The target was SsgA, a sporulation and cell division protein from Streptomyces. Its binding site ran along a helix near the C-terminus, where a strip of nonpolar side chains was bordered by acidic ones, and took in a neighboring loop.

Target sequence: MGRGDQATVRVDTVAALDVSDAWVALVAVDLVYRSRDPLAVEMVLRAPGEEGISWTFAWEVLAQGQVEPTGEGDVRVRPSWGSTGIRCVEVALGPFPTVCVRLPEQDVVSFVNALRARVHGDLRQVAEALDCELAVIMADA

The starting design was a three-helix minibinder of 65 residues: SAEKPERMLERLRELQKELKAGNMEVIDEMEELIEEMMEEWEKHGFPATVERLKEALEYVKRLKQ

Co-folded model of the target and the binder:
């Protein structure tokens, strides 16, 4: 009941935002997937006391980008290493000037893993509706 | 846009309604849309859906003859 409207996968995390060559800031980041907009993820960046800035892009950019450099339009994702050897996922958001944030790898991996079955299931529901439509198209009266 | 499976389905429904109402001018657009859908659903790993789309494409092509 209301299944297509309400299903959401969400990971809230903190990312490192490059301010300069020597300084980083911490920003709140929300990763959001909604079943009613399958194939897409929303990334919301918030500084303390400010409204968030939202970016929407294909979920595959994040899923593939966590293991190898991947880009789509103004969004580019790649694996990265922290100075302590902690693995991160780097997300560059453009156009100029580019905002670059580093997310904890674990949080991105958890989000993407939760998406894989959900995306397929949401697409399967569309495929079932498509089957019905194709049957209508091919029916003679 | 054309990449969203649910929007492609909505457009297909619109064309289907026109076709059943006797508008044969939509057949070319239906063929193109079904071909685009085959590419998209192949990309998402739904081979059974691609086969059903292929069957529908052949049916729609026969309507032109």
């Amino acid at each position: 009941m209301g299944r297509g409207d309400q299903a959401t996968v969400r990971v809230d995390t903190v990312a490192a935002l490059d301010v300069s060559d020597a300084w980083v800031a911490l920003v709140a980041v929300d990763l959001v997937y909604r079943s009613r907009d399958p194939l897409a993820v929303e990334m919301v960046l918030r500084a303390p006391g400010e409204e968030g800035i939202s970016w929407t892009f294909a979920w595959e950019v994040l899923a593939q980008g966590q293991v190898e450099p991947t880009g789509e339009g103004d969004v580019r994702v790649r694996p990265s290493w922290g100075s302590t050897g902690i693995r991160c996922v780097e997300v560059a958001l453009g156009p100029f000037p580019t905002v670059c944030v580093r997310l904890p790898e674990q949080d991105v991996v958890s989000f993407v893993n939760a998406l894989r079955a959900r995306v397929h299931g949401d697409l399967r529901q569309v495929a079932e509706a498509l089957d019905c439509e194709l049957a209508v198209i091919m029916a003679d009266a | 846009s054309a990449e969203k499976p649910e929007r492609m389905l909505e457009r297909l429904r619109e064309l289907q309604k026109e076709l059943k109402a006797g508008n044969m001018e939509v057949i070319d657009e239906m063929e193109e849309l079904i071909e685009e859908m085959m590419e998209e659903w192949e990309k998402h790993g739904f081979p059974a859906t691609v086969e059903r789309l292929k069957e529908a494409l052949e049916y729609v092509k026969r309507l032109k003859q």

All structures were computed, and every change in binding was a prediction of interface quality, not a measurement.

In the starting model, binder Trp41 and Phe46 covered the target helix around Leu123 and Ala127. Binder Leu9, Met37 and Leu53 surrounded target Leu130, while binder Arg13 and Arg52 formed salt bridges with target Glu133 and Asp131, respectively. Each variant was made by editing the best binder so far, the incumbent, and was compared with it.

The first variant combined Q16I and R52I. Gln16, in helix 1, had rested against target Glu133, Val136 and Ile137, and Arg52, in helix 3, had paired with target Asp131. The calculation strongly disfavored the variant and gave no reliable binding geometry. Loss of the salt bridge was a plausible cause, although the two edits were not separated here.

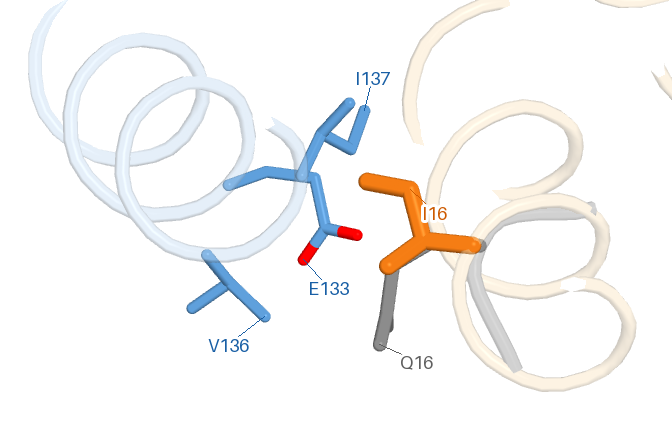
Q16I overlaid on the earlier pose, with the old side chain gray, the new one orange, and target Glu133, Val136 and Ile137 blue. Only one of the repeated predictions is pictured each time, with dashes for its possible hydrogen bonds; the text goes by what most predictions agree on, which may be fewer bonds.

K20R was paired with L53R. Lys20 had hydrogen-bonded to the target backbone at Val136, Ile137 and Ala139, and Leu53 had lain against target Leu130 and Leu134. The pair was heavily disfavored, and the binder could not be placed with confidence. Burying a charge between leucines was probably costly, though either edit could have contributed.

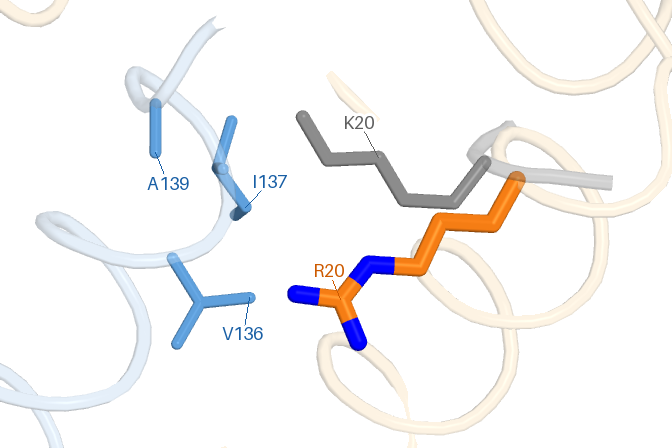
K20R overlaid on the earlier pose, beside target Val136, Ile137 and Ala139.

Q16V alone replaced the glutamine lying across target Glu133, Val136 and Ile137. The calculation was indifferent. Valine met the same residues, suggesting that the amide was dispensable and casting suspicion on R52I in the first variant.

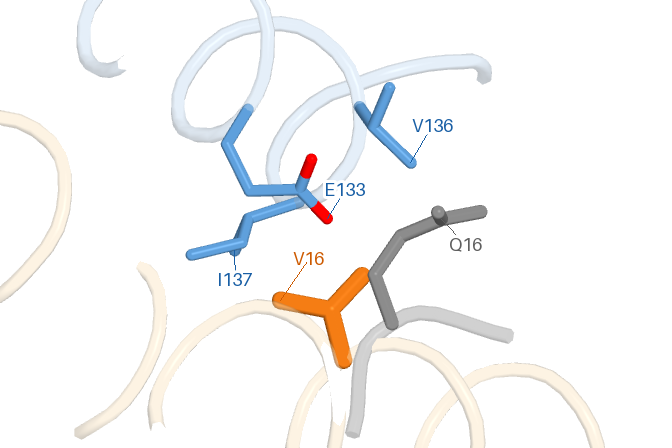
Q16V with target Glu133, Val136 and Ile137.

L53S and A56W altered helix 3, where Leu53 had touched target Leu130 and Leu134, and Ala56 target Leu134 and Met138. This variant was strongly disfavored, with no dependable pose. Serine may have left a polar cavity, or tryptophan may have crowded the helices apart.

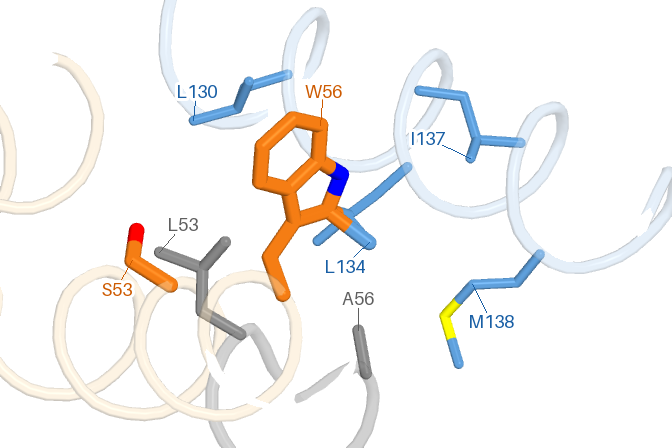
L53S and A56W with target Leu130, Leu134, Ile137 and Met138.

A56G removed the methyl group facing target Leu134 and Met138. It was neither favored nor disfavored. Glycine only grazed both residues, so the methyl group apparently contributed little.

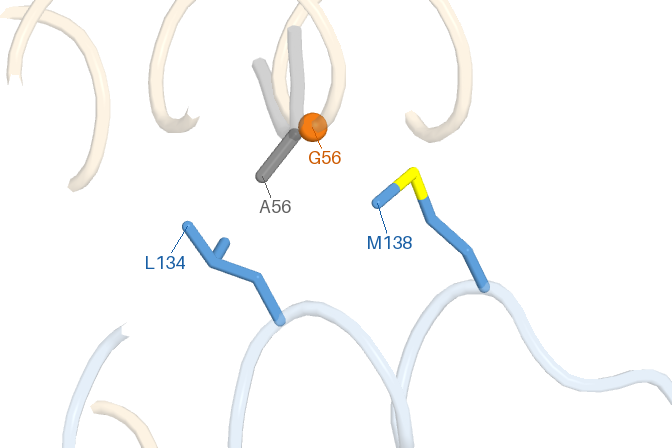
A56G with target Leu134 and Met138.

L12E introduced an acid in helix 1, where leucine had contacted target Glu133 and Ile137. The calculation disfavored it by a wide margin, and no trustworthy complex emerged. A carboxylate there would probably repel the glutamate and be poorly solvated beside the isoleucine.

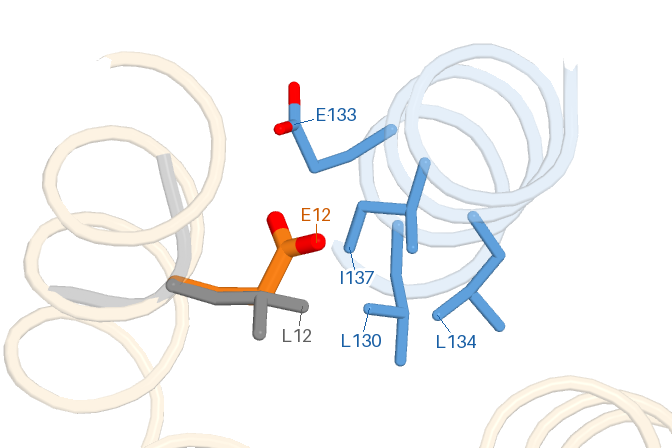
L12E overlaid on the earlier pose, near target Glu133 and Ile137.

E6M and L12I came together. Glu6 had only skimmed target Arg36, Asp37, Pro38 and Val126, while Leu12 had met target Glu133 and Ile137. The variant was favored and became the incumbent, carrying both edits forward. Met6 made only glancing contacts, and Ile12 kept target Ile137. Binder Lys4 lost its salt bridge to target Asp37, and binder Leu9 its contact with target Glu133. These changes did not explain the gain. Removing an acid near Asp37 may have helped, but neither edit was tested alone.

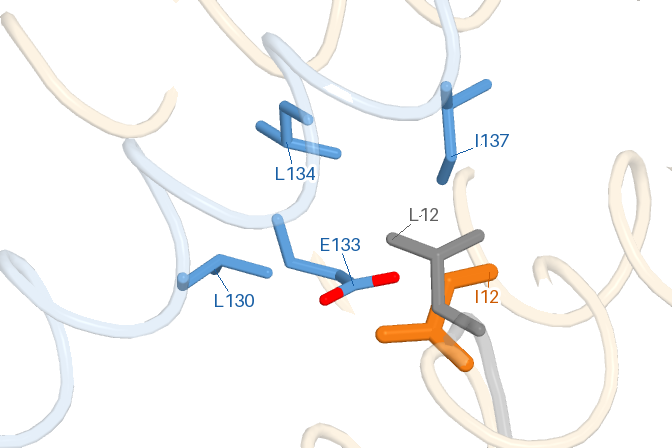
L12I with target Leu130, Glu133, Leu134 and Ile137.

W41M was combined with A56F. Trp41, in helix 2, had spanned target Leu123, Val126, Ala127 and Leu130, and Ala56 had faced target Leu134 and Met138. The combination was sharply disfavored. Met41 reached only target Ala127, Phe56 met target Leu134 and Ile137, and binder Ile12 and Gln16 lost contacts. Reduced coverage at one position and excess bulk at the other were both possible causes.

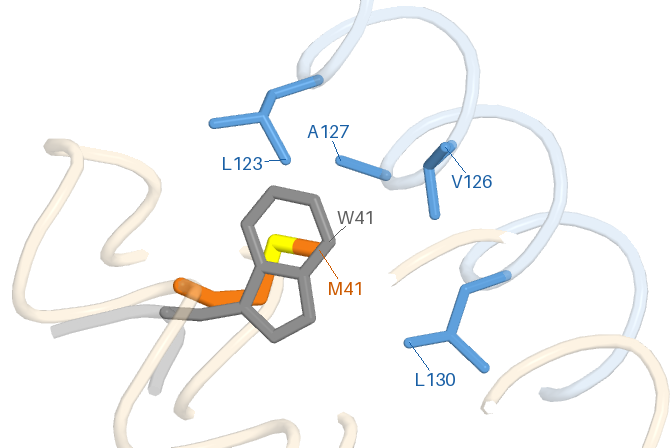
W41M with target Leu123, Val126, Ala127 and Leu130.

W41F put a smaller ring in place of the tryptophan on that same patch. The calculation rated it about level with the incumbent. Phenylalanine retained target Leu123, Ala127 and Leu130, while binder Leu9 picked up target Val126. A single aromatic ring appeared sufficient, but the edit was not kept.

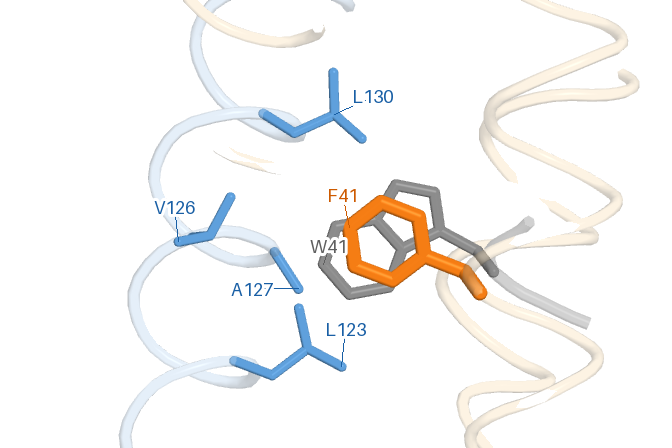
W41F with target Leu123, Val126, Ala127 and Leu130.

Y59V shortened a helix 3 residue that had leaned on target Ile137 and Met138. Predicted binding hardly changed. Valine touched target Met138 and Ala141. Binder Gln16 gained a hydrogen bond to target Asp140, perhaps offsetting those that binder Lys20 lost to target Val136 and Ala139.

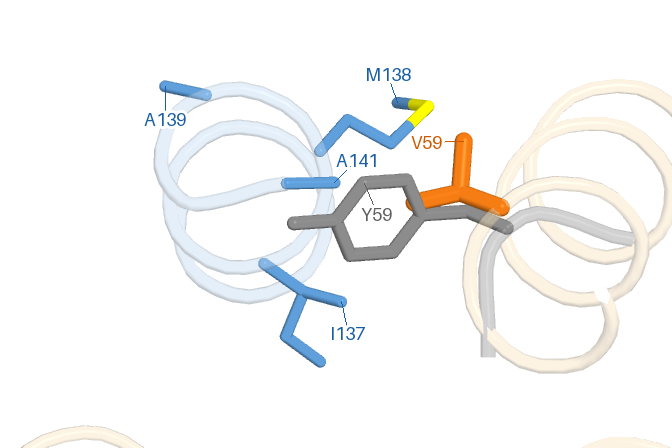
Y59V with target Ile137, Met138, Ala139 and Ala141.

K4D reversed the charge of a loop residue that had no persistent target contact in the incumbent. The calculation showed no preference. Aspartate sat near the like charge of target Asp37, a repulsion that a mobile, solvated loop could presumably absorb.

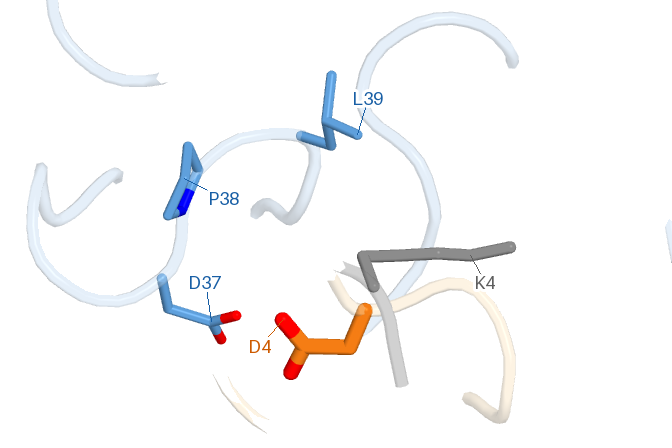
K4D with target Asp37, Pro38 and Leu39.

M6F and L53W introduced two aromatic groups. Met6 had brushed target Arg36, Asp37 and Val126, and Leu53 had fitted against target Leu130 and Leu134. The variant was strongly disfavored, and its placement was uncertain. Tryptophan may have overfilled the leucine's space, although M6F could not be excluded as a cause.

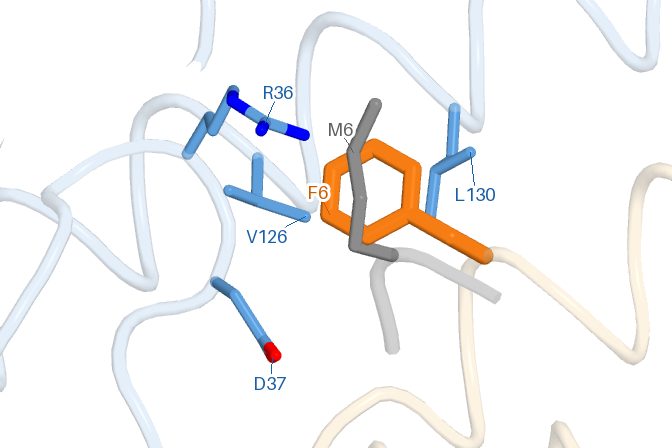
M6F with target Arg36, Asp37, Val126 and Leu130.

R52I, now alone, removed the arginine that lay against target Asp131 and formed a salt bridge with it. The calculation heavily disfavored the edit and found no convincing pose. This result pointed to the charge pair as an anchor, and suggested that R52I could account for the first variant's outcome.

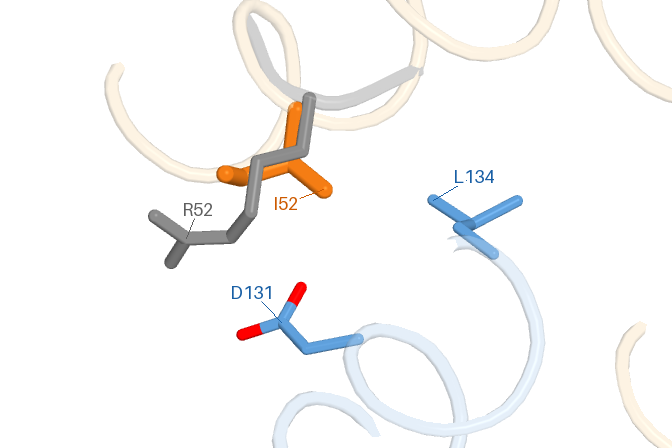
R52I overlaid on the earlier pose, beside target Asp131 and Leu134.

P5G and L9F changed the start of helix 1. Pro5 had sat against target Leu39 and Leu123, and Leu9 against target Ala129 and Leu130. The pair was greatly disfavored. Glycine kept only a faint contact with target Leu39, whereas phenylalanine retained the leucine's partners and added target Glu133. Losing the proline's packing and rigidity may have mattered, as may the bulk of the new ring.

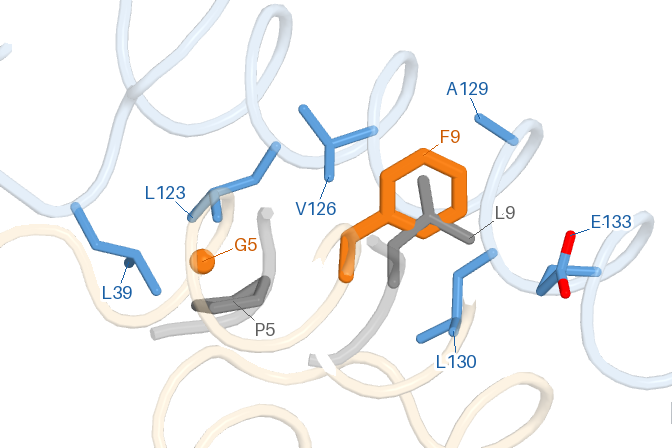
P5G and L9F with target Leu39, Leu123, Ala129, Leu130 and Glu133.

K20E replaced the lysine that donated hydrogen bonds to the target backbone at Val136, Ile137 and Ala139. The outcome was essentially neutral, even though glutamate made no lasting contact. Those bonds, at the rim of the site where water competes, probably added little.

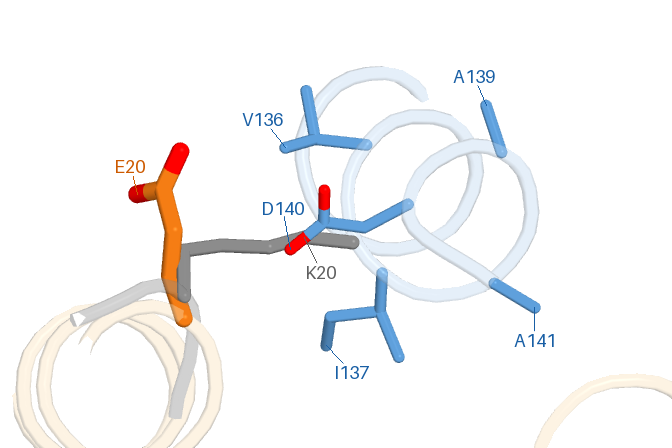
K20E with target Val136, Ile137, Ala139 and Asp140.

W41A removed the ring system covering target Leu123, Val126, Ala127 and Leu130. It was strongly disfavored, leaving no well-defined complex. Taken with the phenylalanine and methionine variants, this implied that the patch needed a broad nonpolar face.

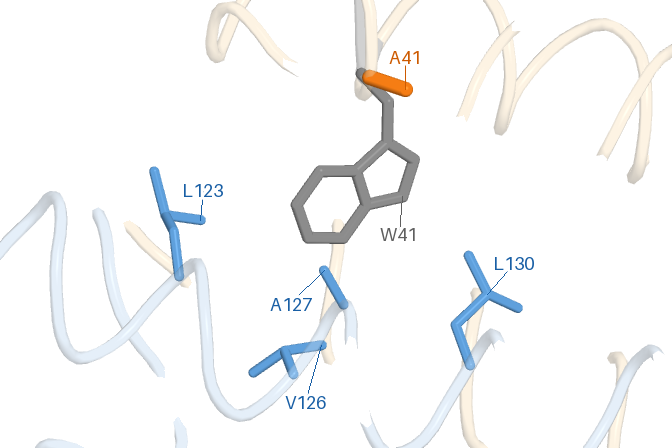
W41A overlaid on the earlier pose, with target Leu123, Val126, Ala127 and Leu130.

E40D accompanied R52E. Glu40 had lacked a regular target partner, whereas Arg52 had bridged to target Asp131. The calculation disfavored this variant severely and could not settle on a pose. Turning the salt bridge into a repulsion was the likelier cause, consistent with R52I, though the edits were not separated.

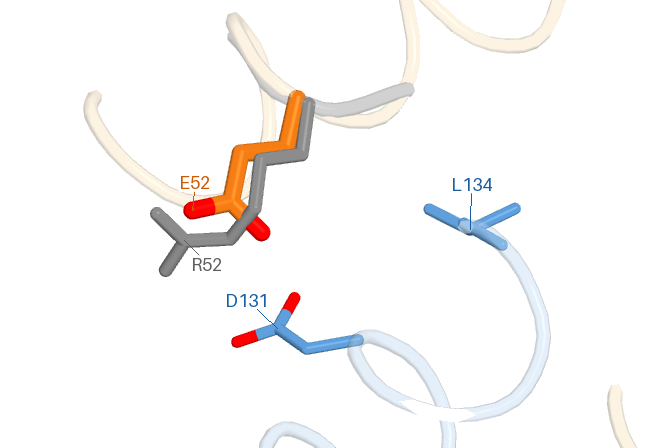
R52E overlaid on the earlier pose, beside target Asp131 and Leu134.

E40K reversed the charge of that same helix 2 glutamate, which had no consistent contact with the target. It was favored by the calculation and became the incumbent. Lys40 also lacked a stable partner, but the salt bridge between binder Lys4 and target Asp37 returned. The benefit may have been indirect, with a more positive binder suiting an acidic target.

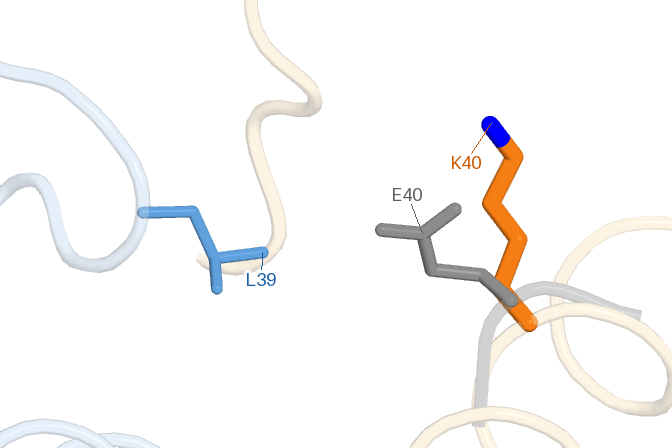
E40K with target Leu39.

The best design overall carried E6M, L12I and E40K. It was favored over the starting design, and its interface was predicted with confidence.

Final sequence: SAEKPMRMLERIRELQKELKAGNMEVIDEMEELIEEMMEKWEKHGFPATVERLKEALEYVKRLKQ

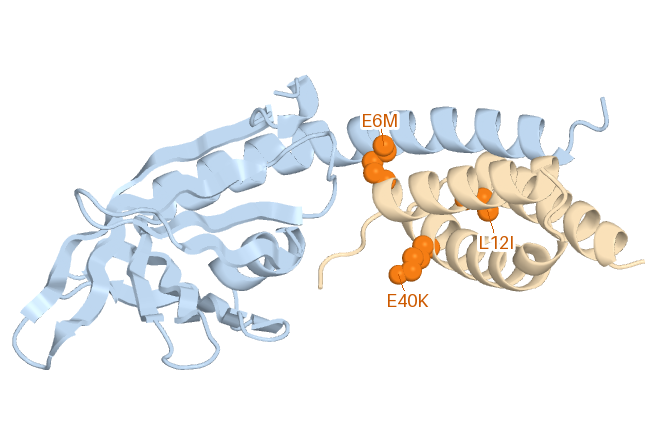
The final complex, with the target pale blue, the binder pale orange, and side chains that differ from the start as orange spheres.

For this target, the predictions favored a nonpolar binder face along the helix from target Leu123 to Met138, with positive charge beside its acids. The clearest preferences were an aromatic residue, tryptophan or phenylalanine, at binder position 41, arginine at 52 opposite target Asp131, and leucine or isoleucine at 12 against target Ile137. They also supported keeping binder Pro5, Leu9, Leu53 and a small residue at 56, although the evidence against replacing these came from paired edits. Binder positions 4, 16, 20 and 59 each tolerated a substitution, and both favored variants removed a peripheral glutamate. The predictions weighed against an acid at binder position 12, loss of the ring at 41 or the positive charge at 52 and, less certainly, a polar or oversized residue at 53 or bulk at 56.